# Designing a helical minibinder against histones H3 and H4

The target is histones H3 and H4, represented by this sequence: MSVELPFAPVDTIIRRNAGNLRVSSEATEALTRRIQEQGAERAVGAAERATGDGRKTLMPEDFGVETVPDPDALELPIAPVDRIARLDIKDYRVSMDARIALASLLEAEADTVAAAAAMLARHAGRRTVKGEDIELYDELGPYFE

The starting design is a 67-residue minibinder: SLKKLKKKLKKARKVLKALRSELKAMIKAGASPKERMELQDAVDDIFDIILELEEQIERLEAEEASQ

Folding the sequences together gives this model.
Amino acid sequence: MSVELPFAPVDTIIRRNAGNLRVSSEATEALTRRIQEQGAERAVGAAERATGDGRKTLMPEDFGVETVPDPDALELPIAPVDRIARLDIKDYRVSMDARIALASLLEAEADTVAAAAAMLARHAGRRTVKGEDIELYDELGPYFE
Amino acid sequence: SLKKLKKKLKKARKVLKALRSELKAMIKAGASPKERMELQDAVDDIFDIILELEEQIERLEAEEASQ
């Protein structure tokens, strides 16, 4: 998988959730891959919903977003998010507002995972968030269903 | 041509703002995604132009900085 999303904004998101913990480059890389995968997956679902409505343009509603936030409030850049949305779909247009909606969802997901990873690092007695904390969060998911 | 590109970018941003204002009004009036398609396409066309202009300007500014 090519990395479309720059690491710097993801690193910022992790650090704002890590308190006084250090953040490894592997944690930033792991989270980047995860939210990129989530973005591509969400776009496939959104495309199915647009097609069901007779449209070829993805709208915020296709992502389940009713209110599109101000893009200036987001750390995630819009252009890479558009490229992520197009990874696994063909012949669709991703509207400007849908790009912002997806970025908002991915940033919220990143905040959630980063906060959980920080808790896992602290529980382990560490002062550094590692890539394995990001991955452990994913591995735990099935046990909470 | 950097100056001309920046002038085009400023004009395109003004157009985008006007079209998005119209789109917000349609949403407030209860227009469905399907009913908003034509205006949304116009918004997206100008937004894509803006992204291309921003890329060209960035490229030219990097070239000038390296001289």

The binder meets the target mainly through its second helix. There, Asp41, Asp45 and Asp48 form salt bridges with target Arg93, and Asp48 also pairs with Arg99. Binder Phe47, along with Leu16 and Arg20 of the first helix, rests against target Met96. Binder Pro33, Arg36 and Met37 reach a patch formed by target Arg55, Thr57 and Glu61.

All structures and binding outcomes here are computed predictions, not experimental measurements. Each mutant is made from the best design so far and compared with it.

## Around target Met96

Q: Binder Arg20 lies against target Met96 and pairs with Asp97, while binder Asp44 touches Arg93 and Ser95 and hydrogen-bonds to the Met96 backbone. What do Arg20Gln and Asp44Asn do together?

A: The mutant ranks lower, with no reliable placement on the target. Both replacements trade a charge for a neutral amide, so weaker electrostatic attraction is a plausible cause, though either could be responsible.

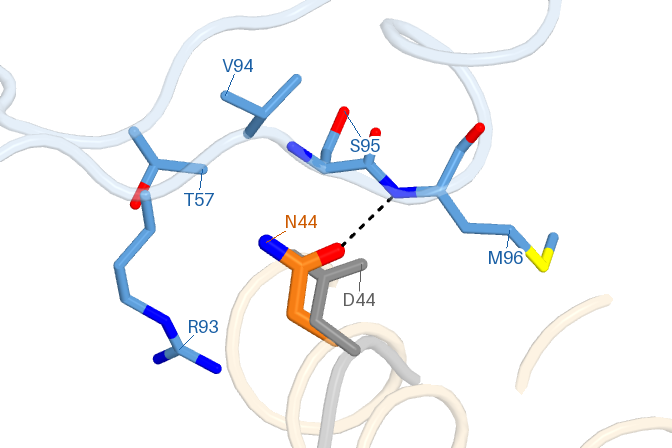
Asp44Asn near target Arg93, Ser95 and Met96, with the old side chain gray, the new one orange and target residues blue. The close-ups each come from a single predicted structure, whose polar contacts are dashed; a bond that most other predictions lack is treated as absent in the text.

Q: Binder Phe47 sits against target Met96 and Arg99. What if Phe47Leu accompanies Arg20Tyr, at the position that pairs with Asp97?

A: The modelled interface deteriorates, and its geometry is uncertain. Tyrosine cannot form the salt bridge and leucine offers less surface than phenylalanine, so both may contribute. The starting design stays.

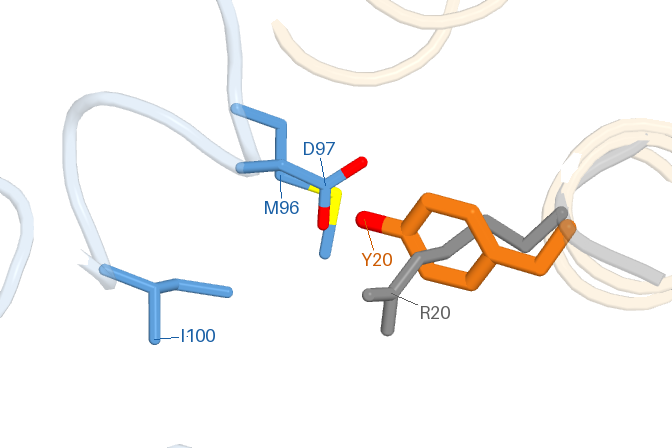
Arg20Tyr laid onto the earlier pose, beside target Met96, Asp97 and Ile100.

Q: Neither binder Ala12 nor Ala42 makes a lasting contact with the target. How do Ala12Leu and Ala42Lys fare?

A: The mutant scores above the starting design, and both replacements are carried forward. The new side chains also stay clear of the target, so contacts do not explain the gain. An effect on the binder's own helices is possible.

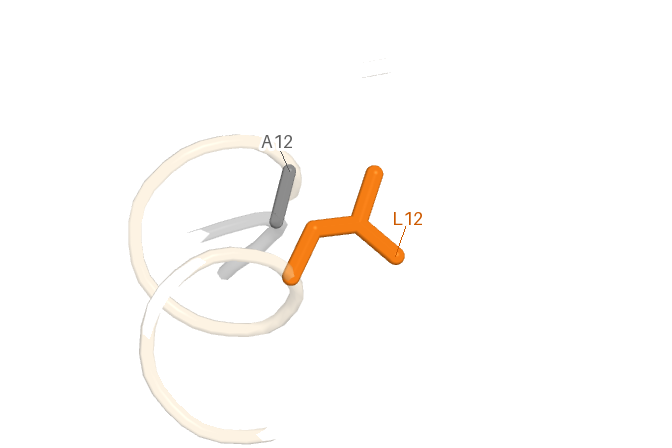
Ala12Leu, with no target residue close enough to be drawn.

Q: Binder Leu16 now only grazes target Met96, and Asp44 still lies against Arg93 and Ser95, bonded to the Met96 backbone. What follows from Leu16Ile with Asp44Lys?

A: This pair ranks far lower and yields no dependable binding pose. Lysine brings positive charge beside Arg93 and cannot accept a backbone hydrogen bond as aspartate can. That makes it the likelier culprit, although the isoleucine is not tested separately.

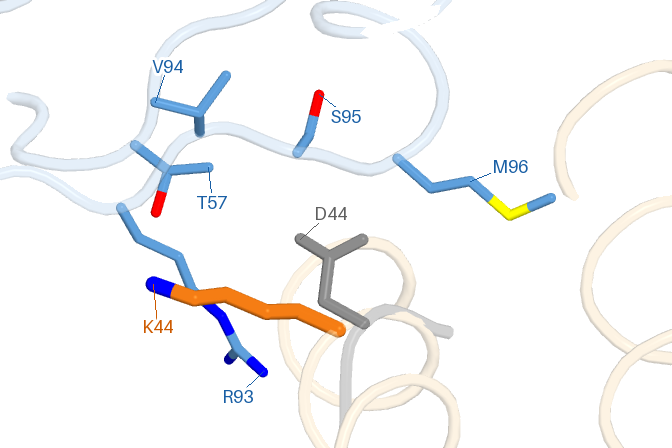
Asp44Lys laid onto the earlier pose, near target Arg93, Ser95 and Met96.

## Along the second helix and across to the first

Q: Binder Met37 leans on target Arg55 and Met59, whereas Ile46 has no regular partner on the target. What is the effect of Met37Asp with Ile46Asn?

A: The modelled interface improves greatly, and this becomes the best design so far. Neither new residue holds a target contact, but the binder shifts. Its Pro33 and Arg36 leave the Arg55 and Glu61 patch, while Val43 settles on target Met96 and Leu51 on Ile78. The new hydrophobic packing may outweigh both the lost contacts and the approach of binder Asp48 to the like-charged target Asp82. The credit belongs to the pair.

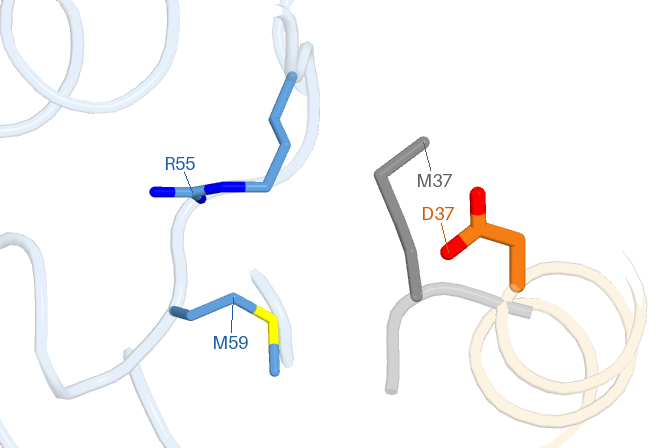
Met37Asp, shown with target Arg55 and Met59.

Q: In this pose, binder Glu55 touches target Ala79 and forms a salt bridge with Arg83, and binder Arg20 still pairs with Asp97. How does Arg20His with Glu55Gln compare?

A: It scores below the best design so far. His20 keeps contact with Met96 and hydrogen-bonds to Asp97, while Gln55 only brushes Ala79 and Arg83. Exchanging the salt bridges for weaker interactions probably accounts for the drop.

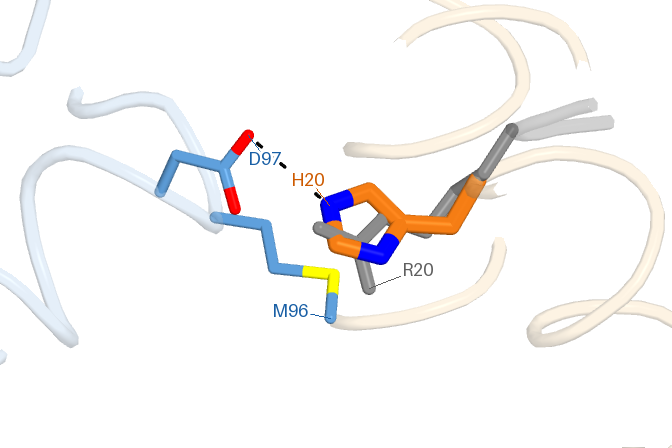
Arg20His next to target Met96 and Asp97.

Q: Binder Asp41 pairs with target Arg93, and Asp48 pairs with Arg99 while lying near Asp82. What happens with Asp41Pro and Asp48Leu?

A: The mutant ranks far lower, and the prediction settles on no clear pose. Any relief of repulsion from Asp82 comes at the price of salt bridges to both arginines. Proline may also disrupt the helix.

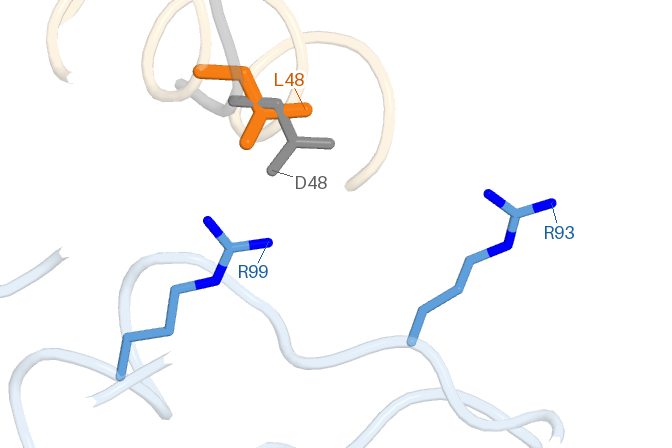
Asp48Leu, shown with target Arg93 and Arg99.

Q: Binder Asp37 has no stable target contact, and Glu55 meets Ala79 and Arg83. What about Asp37Met, which restores the original residue, together with Glu55Asp?

A: The modelled interface deteriorates. Met37 lies against target Arg55, Thr57 and Met59, and binder Pro33 returns to that patch as the pose shifts. Binder Leu51 leaves Ile78 and Ala79, and the shorter Asp55 loses its hold on the target. This suggests that the two ends of the helix compete and that the Ile78 end is worth more, though either replacement could drive the shift.

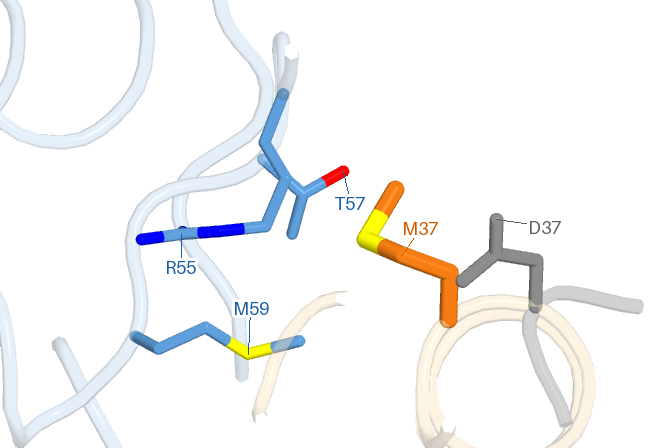
Asp37Met beside target Arg55, Thr57 and Met59.

## The Ile78 patch and its neighbours

Q: Binder Leu51 covers target Ile78 and Ala79. What comes of Leu51Phe combined with Arg20Gln, at the position touching Met96 and Asp97?

A: The mutant scores far below the best design so far and cannot be placed with confidence. The ring may be too bulky for this patch, but the loss of the Asp97 salt bridge clouds that reading.

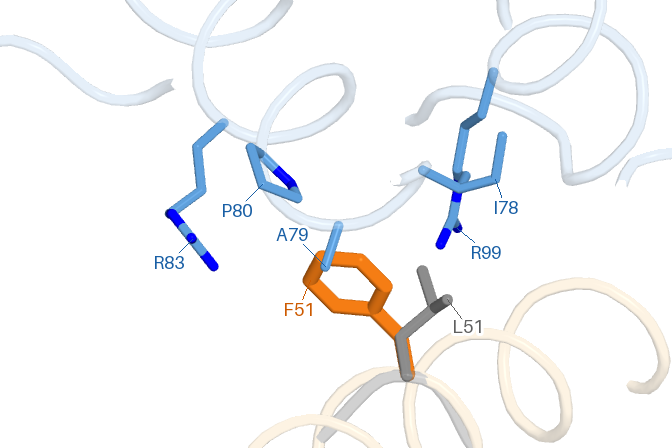
Leu51Phe laid onto the earlier pose, near target Ile78, Ala79, Pro80 and Arg83.

Q: What does Glu55Tyr do alone, replacing the binder's partner for target Ala79 and Arg83?

A: It ranks far lower, with no trustworthy pose. A large neutral ring apparently cannot substitute for a carboxylate facing Arg83.

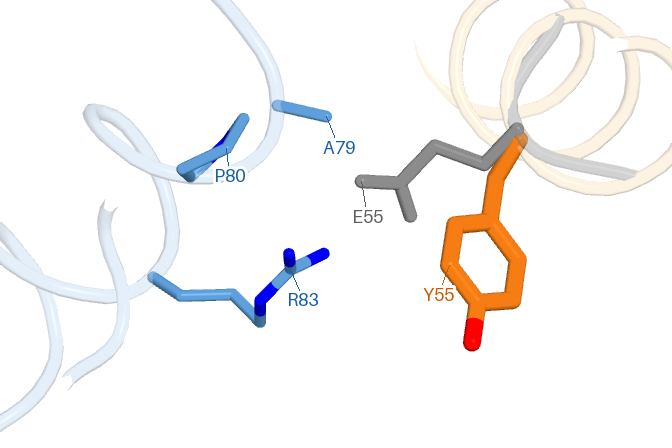
Glu55Tyr laid onto the earlier pose, beside target Ala79, Pro80 and Arg83.

Q: Binder Gln40 rests on target Met59, and Phe47 now sits among Ile78, Met96 and Arg99. How do Gln40Glu and Phe47Trp fare?

A: The modelled interface deteriorates sharply, and no convincing arrangement emerges. Tryptophan may overfill the space, or a charge may be unwelcome against Met59. The pair cannot distinguish these explanations.

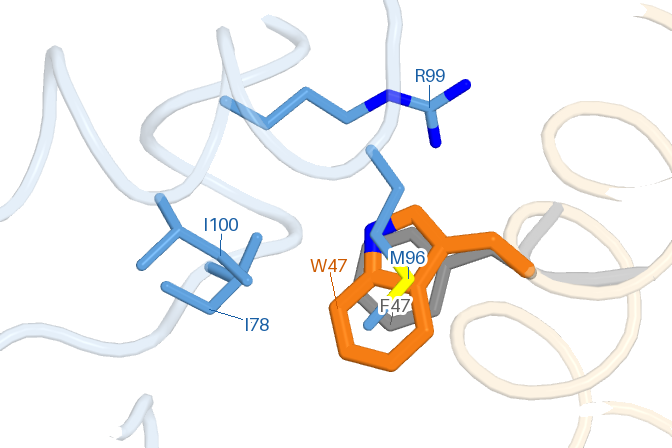
Phe47Trp laid onto the earlier pose, among target Ile78, Met96, Arg99 and Ile100.

Q: Phe47Leu and Glu55Asp both shrink binder side chains, one touching target Ile78, Met96 and Arg99, the other Ala79 and Arg83. What is the result?

A: The mutant scores far below the best design so far, and its position is unresolved. Leucine probably fills the site less well, while aspartate keeps the charge but may fall short of Arg83.

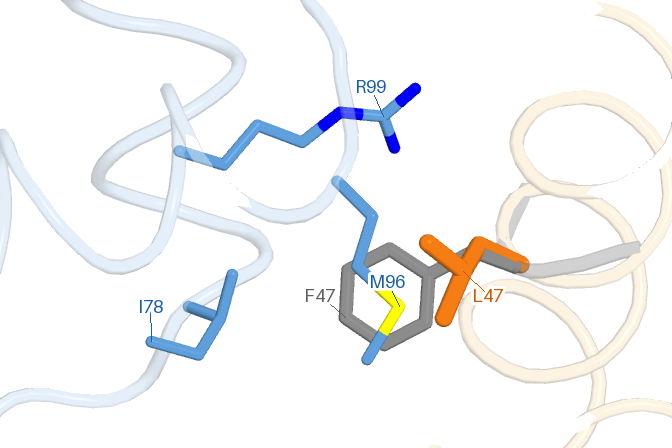
Phe47Leu laid onto the earlier pose, with target Ile78, Met96 and Arg99.

## Toward the target's loops

Q: Binder Pro33, near the beginning of the second helix, has had no consistent target contact since the pose shifted. Does Pro33Glu matter?

A: It does: the mutant ranks far lower and lacks a well-defined pose. No lost contact explains this. Proline may help set the shape of the turn into the helix.

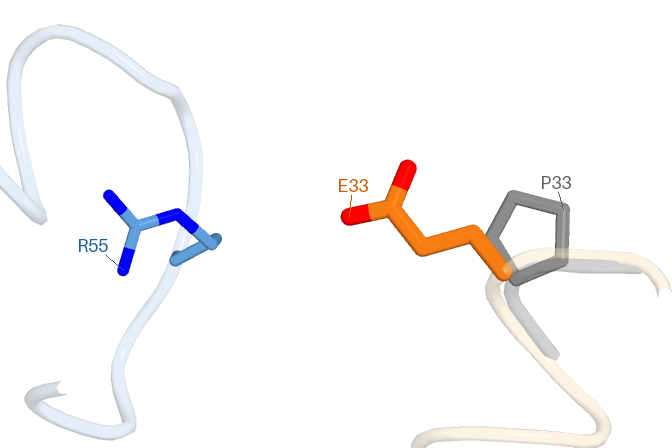
Pro33Glu laid onto the earlier pose, with target Arg55.

Q: Binder Asp45 forms a salt bridge with target Arg93. What does Asp45Val do?

A: The modelled interface deteriorates greatly. Val45 makes no lasting target contact. As the only replacement, it points to the value of this charge pair, even with binder Asp41 also serving Arg93. Valine's poor fit to helices may add to the cost.

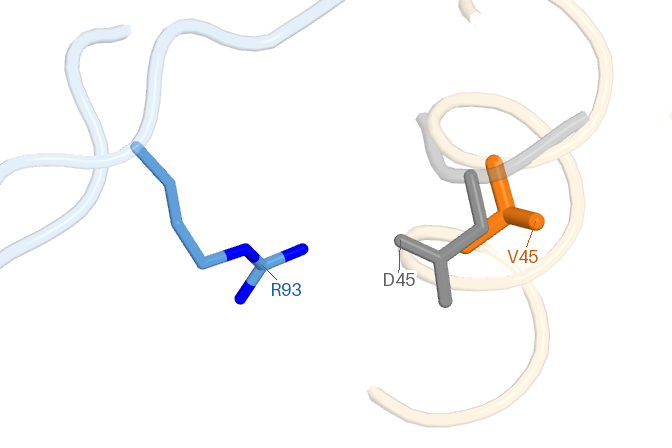
Asp45Val beside target Arg93.

Q: Arg20Phe and Asp44Leu put hydrophobic side chains where the binder touches target Met96, Asp97 and Ser95. How does that combination rank?

A: It ranks lower, and the binder adopts a different pose. Phe20 lies against target Thr112, Ala116, Tyr137 and Phe144, and Leu44 against Met119 and His123. The original polar residues probably help specify where the binder sits.

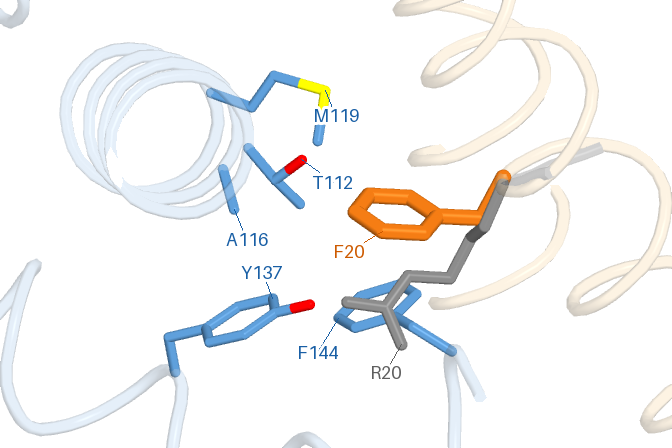
Arg20Phe near target Thr112, Ala116, Tyr137 and Phe144, with the old binder laid onto the new pose.

Q: Binder Gln40 touches target Met59, while Ile49 has no persistent target contact. What happens with Gln40Lys and Ile49Val?

A: The mutant scores far below the best design so far, with no credible placement. Lysine may be poorly suited to an arginine-rich surface, or valine may weaken the binder's own packing.

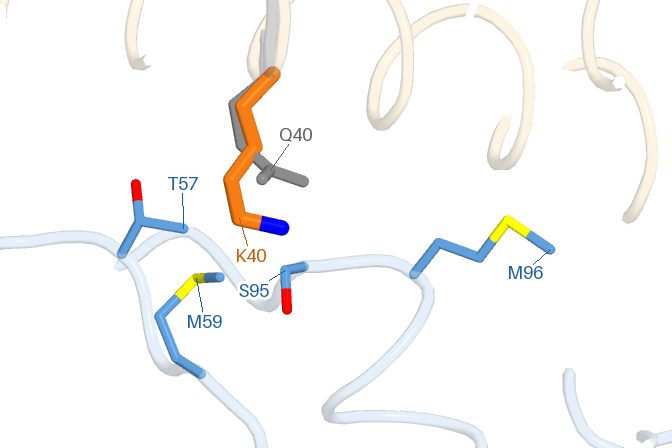
Gln40Lys laid onto the earlier pose, near target Thr57, Met59, Ser95 and Met96.

## Facing target Arg99 and Arg83

Q: Binder Phe47 nestles against target Ile78, Met96 and Arg99. What does Phe47Tyr do alone?

A: The modelled interface improves, and Tyr47 is carried forward. It keeps the same neighbours, and binder Asp41 gains a backbone hydrogen bond with Arg93. No hydrogen bond to the new hydroxyl appears, so the benefit may come from a subtle reseating of the helix that preserves the ring's packing.

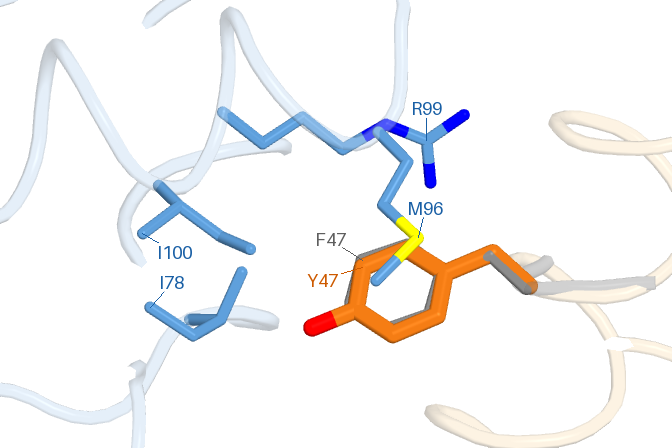
Phe47Tyr among target Ile78, Met96, Arg99 and Ile100.

Q: Binder Glu55 still touches target Ala79 and pairs with Arg83. What is the effect of Glu55Gln by itself?

A: The mutant ranks far lower, has no reliable pose and is not kept. Glutamine is nearly the same size as glutamate, which suggests that the charge matters. The drop was smaller alongside Arg20His in the earlier design, so its size seems to depend on context.

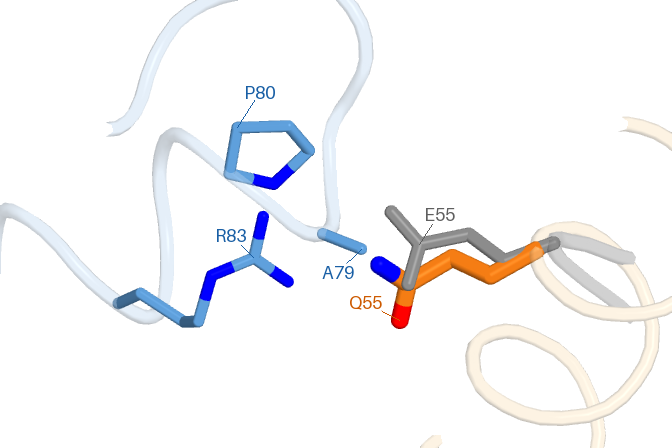
Glu55Gln near target Ala79, Pro80 and Arg83.

## What the target wants

The best design overall carries Ala12Leu, Met37Asp, Ala42Lys, Ile46Asn and Phe47Tyr. It ranks far higher than the start and has a confidently predicted interface.

Its sequence is: SLKKLKKKLKKLRKVLKALRSELKAMIKAGASPKERDELQDKVDDNYDIILELEEQIERLEAEEASQ

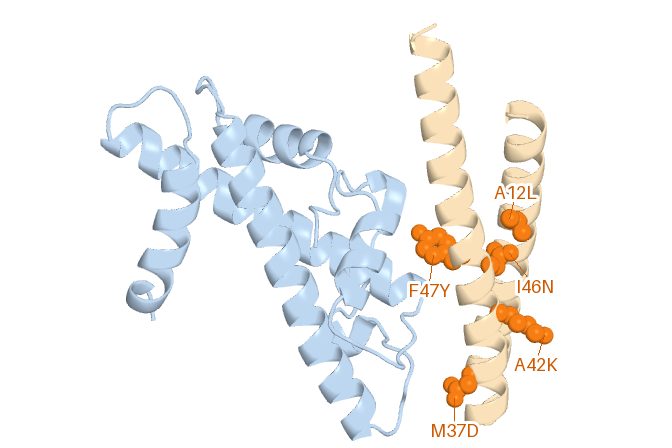
The whole final complex, with the target pale blue, the binder pale orange and side chains that differ from the start as orange spheres.

The predictions favor a hydrophobic centre with well-placed charges around it. Binder Leu16, Val43, Tyr47 and Leu51 cover target Met96, Ile78 and Ala79, and Gln40 rests on Met59. Position 47 suits a single aromatic ring, with tyrosine ahead of phenylalanine. Leucine and tryptophan there appear only in lower-ranking pairs.

Acidic binder residues meet the target's arginines: Asp41 and Asp45 at Arg93, Asp48 at Arg99, and Glu55 at Arg83. The evidence is clearest for positions 45 and 55, where single replacements are costly, and position 55 seems to need both glutamate's charge and its reach. Binder Arg20 pairs with target Asp97 and Asp44 bonds to the Met96 backbone, although neither is tested alone.

The predictions also favor keeping Pro33 and the pose obtained with Asp37 and Asn46, which gives up contacts with target Arg55 and Glu61 for packing at Ile78. They argue against neutralizing the salt bridges, putting proline inside the contact helix, or assuming that a residue with no target contact is free to change.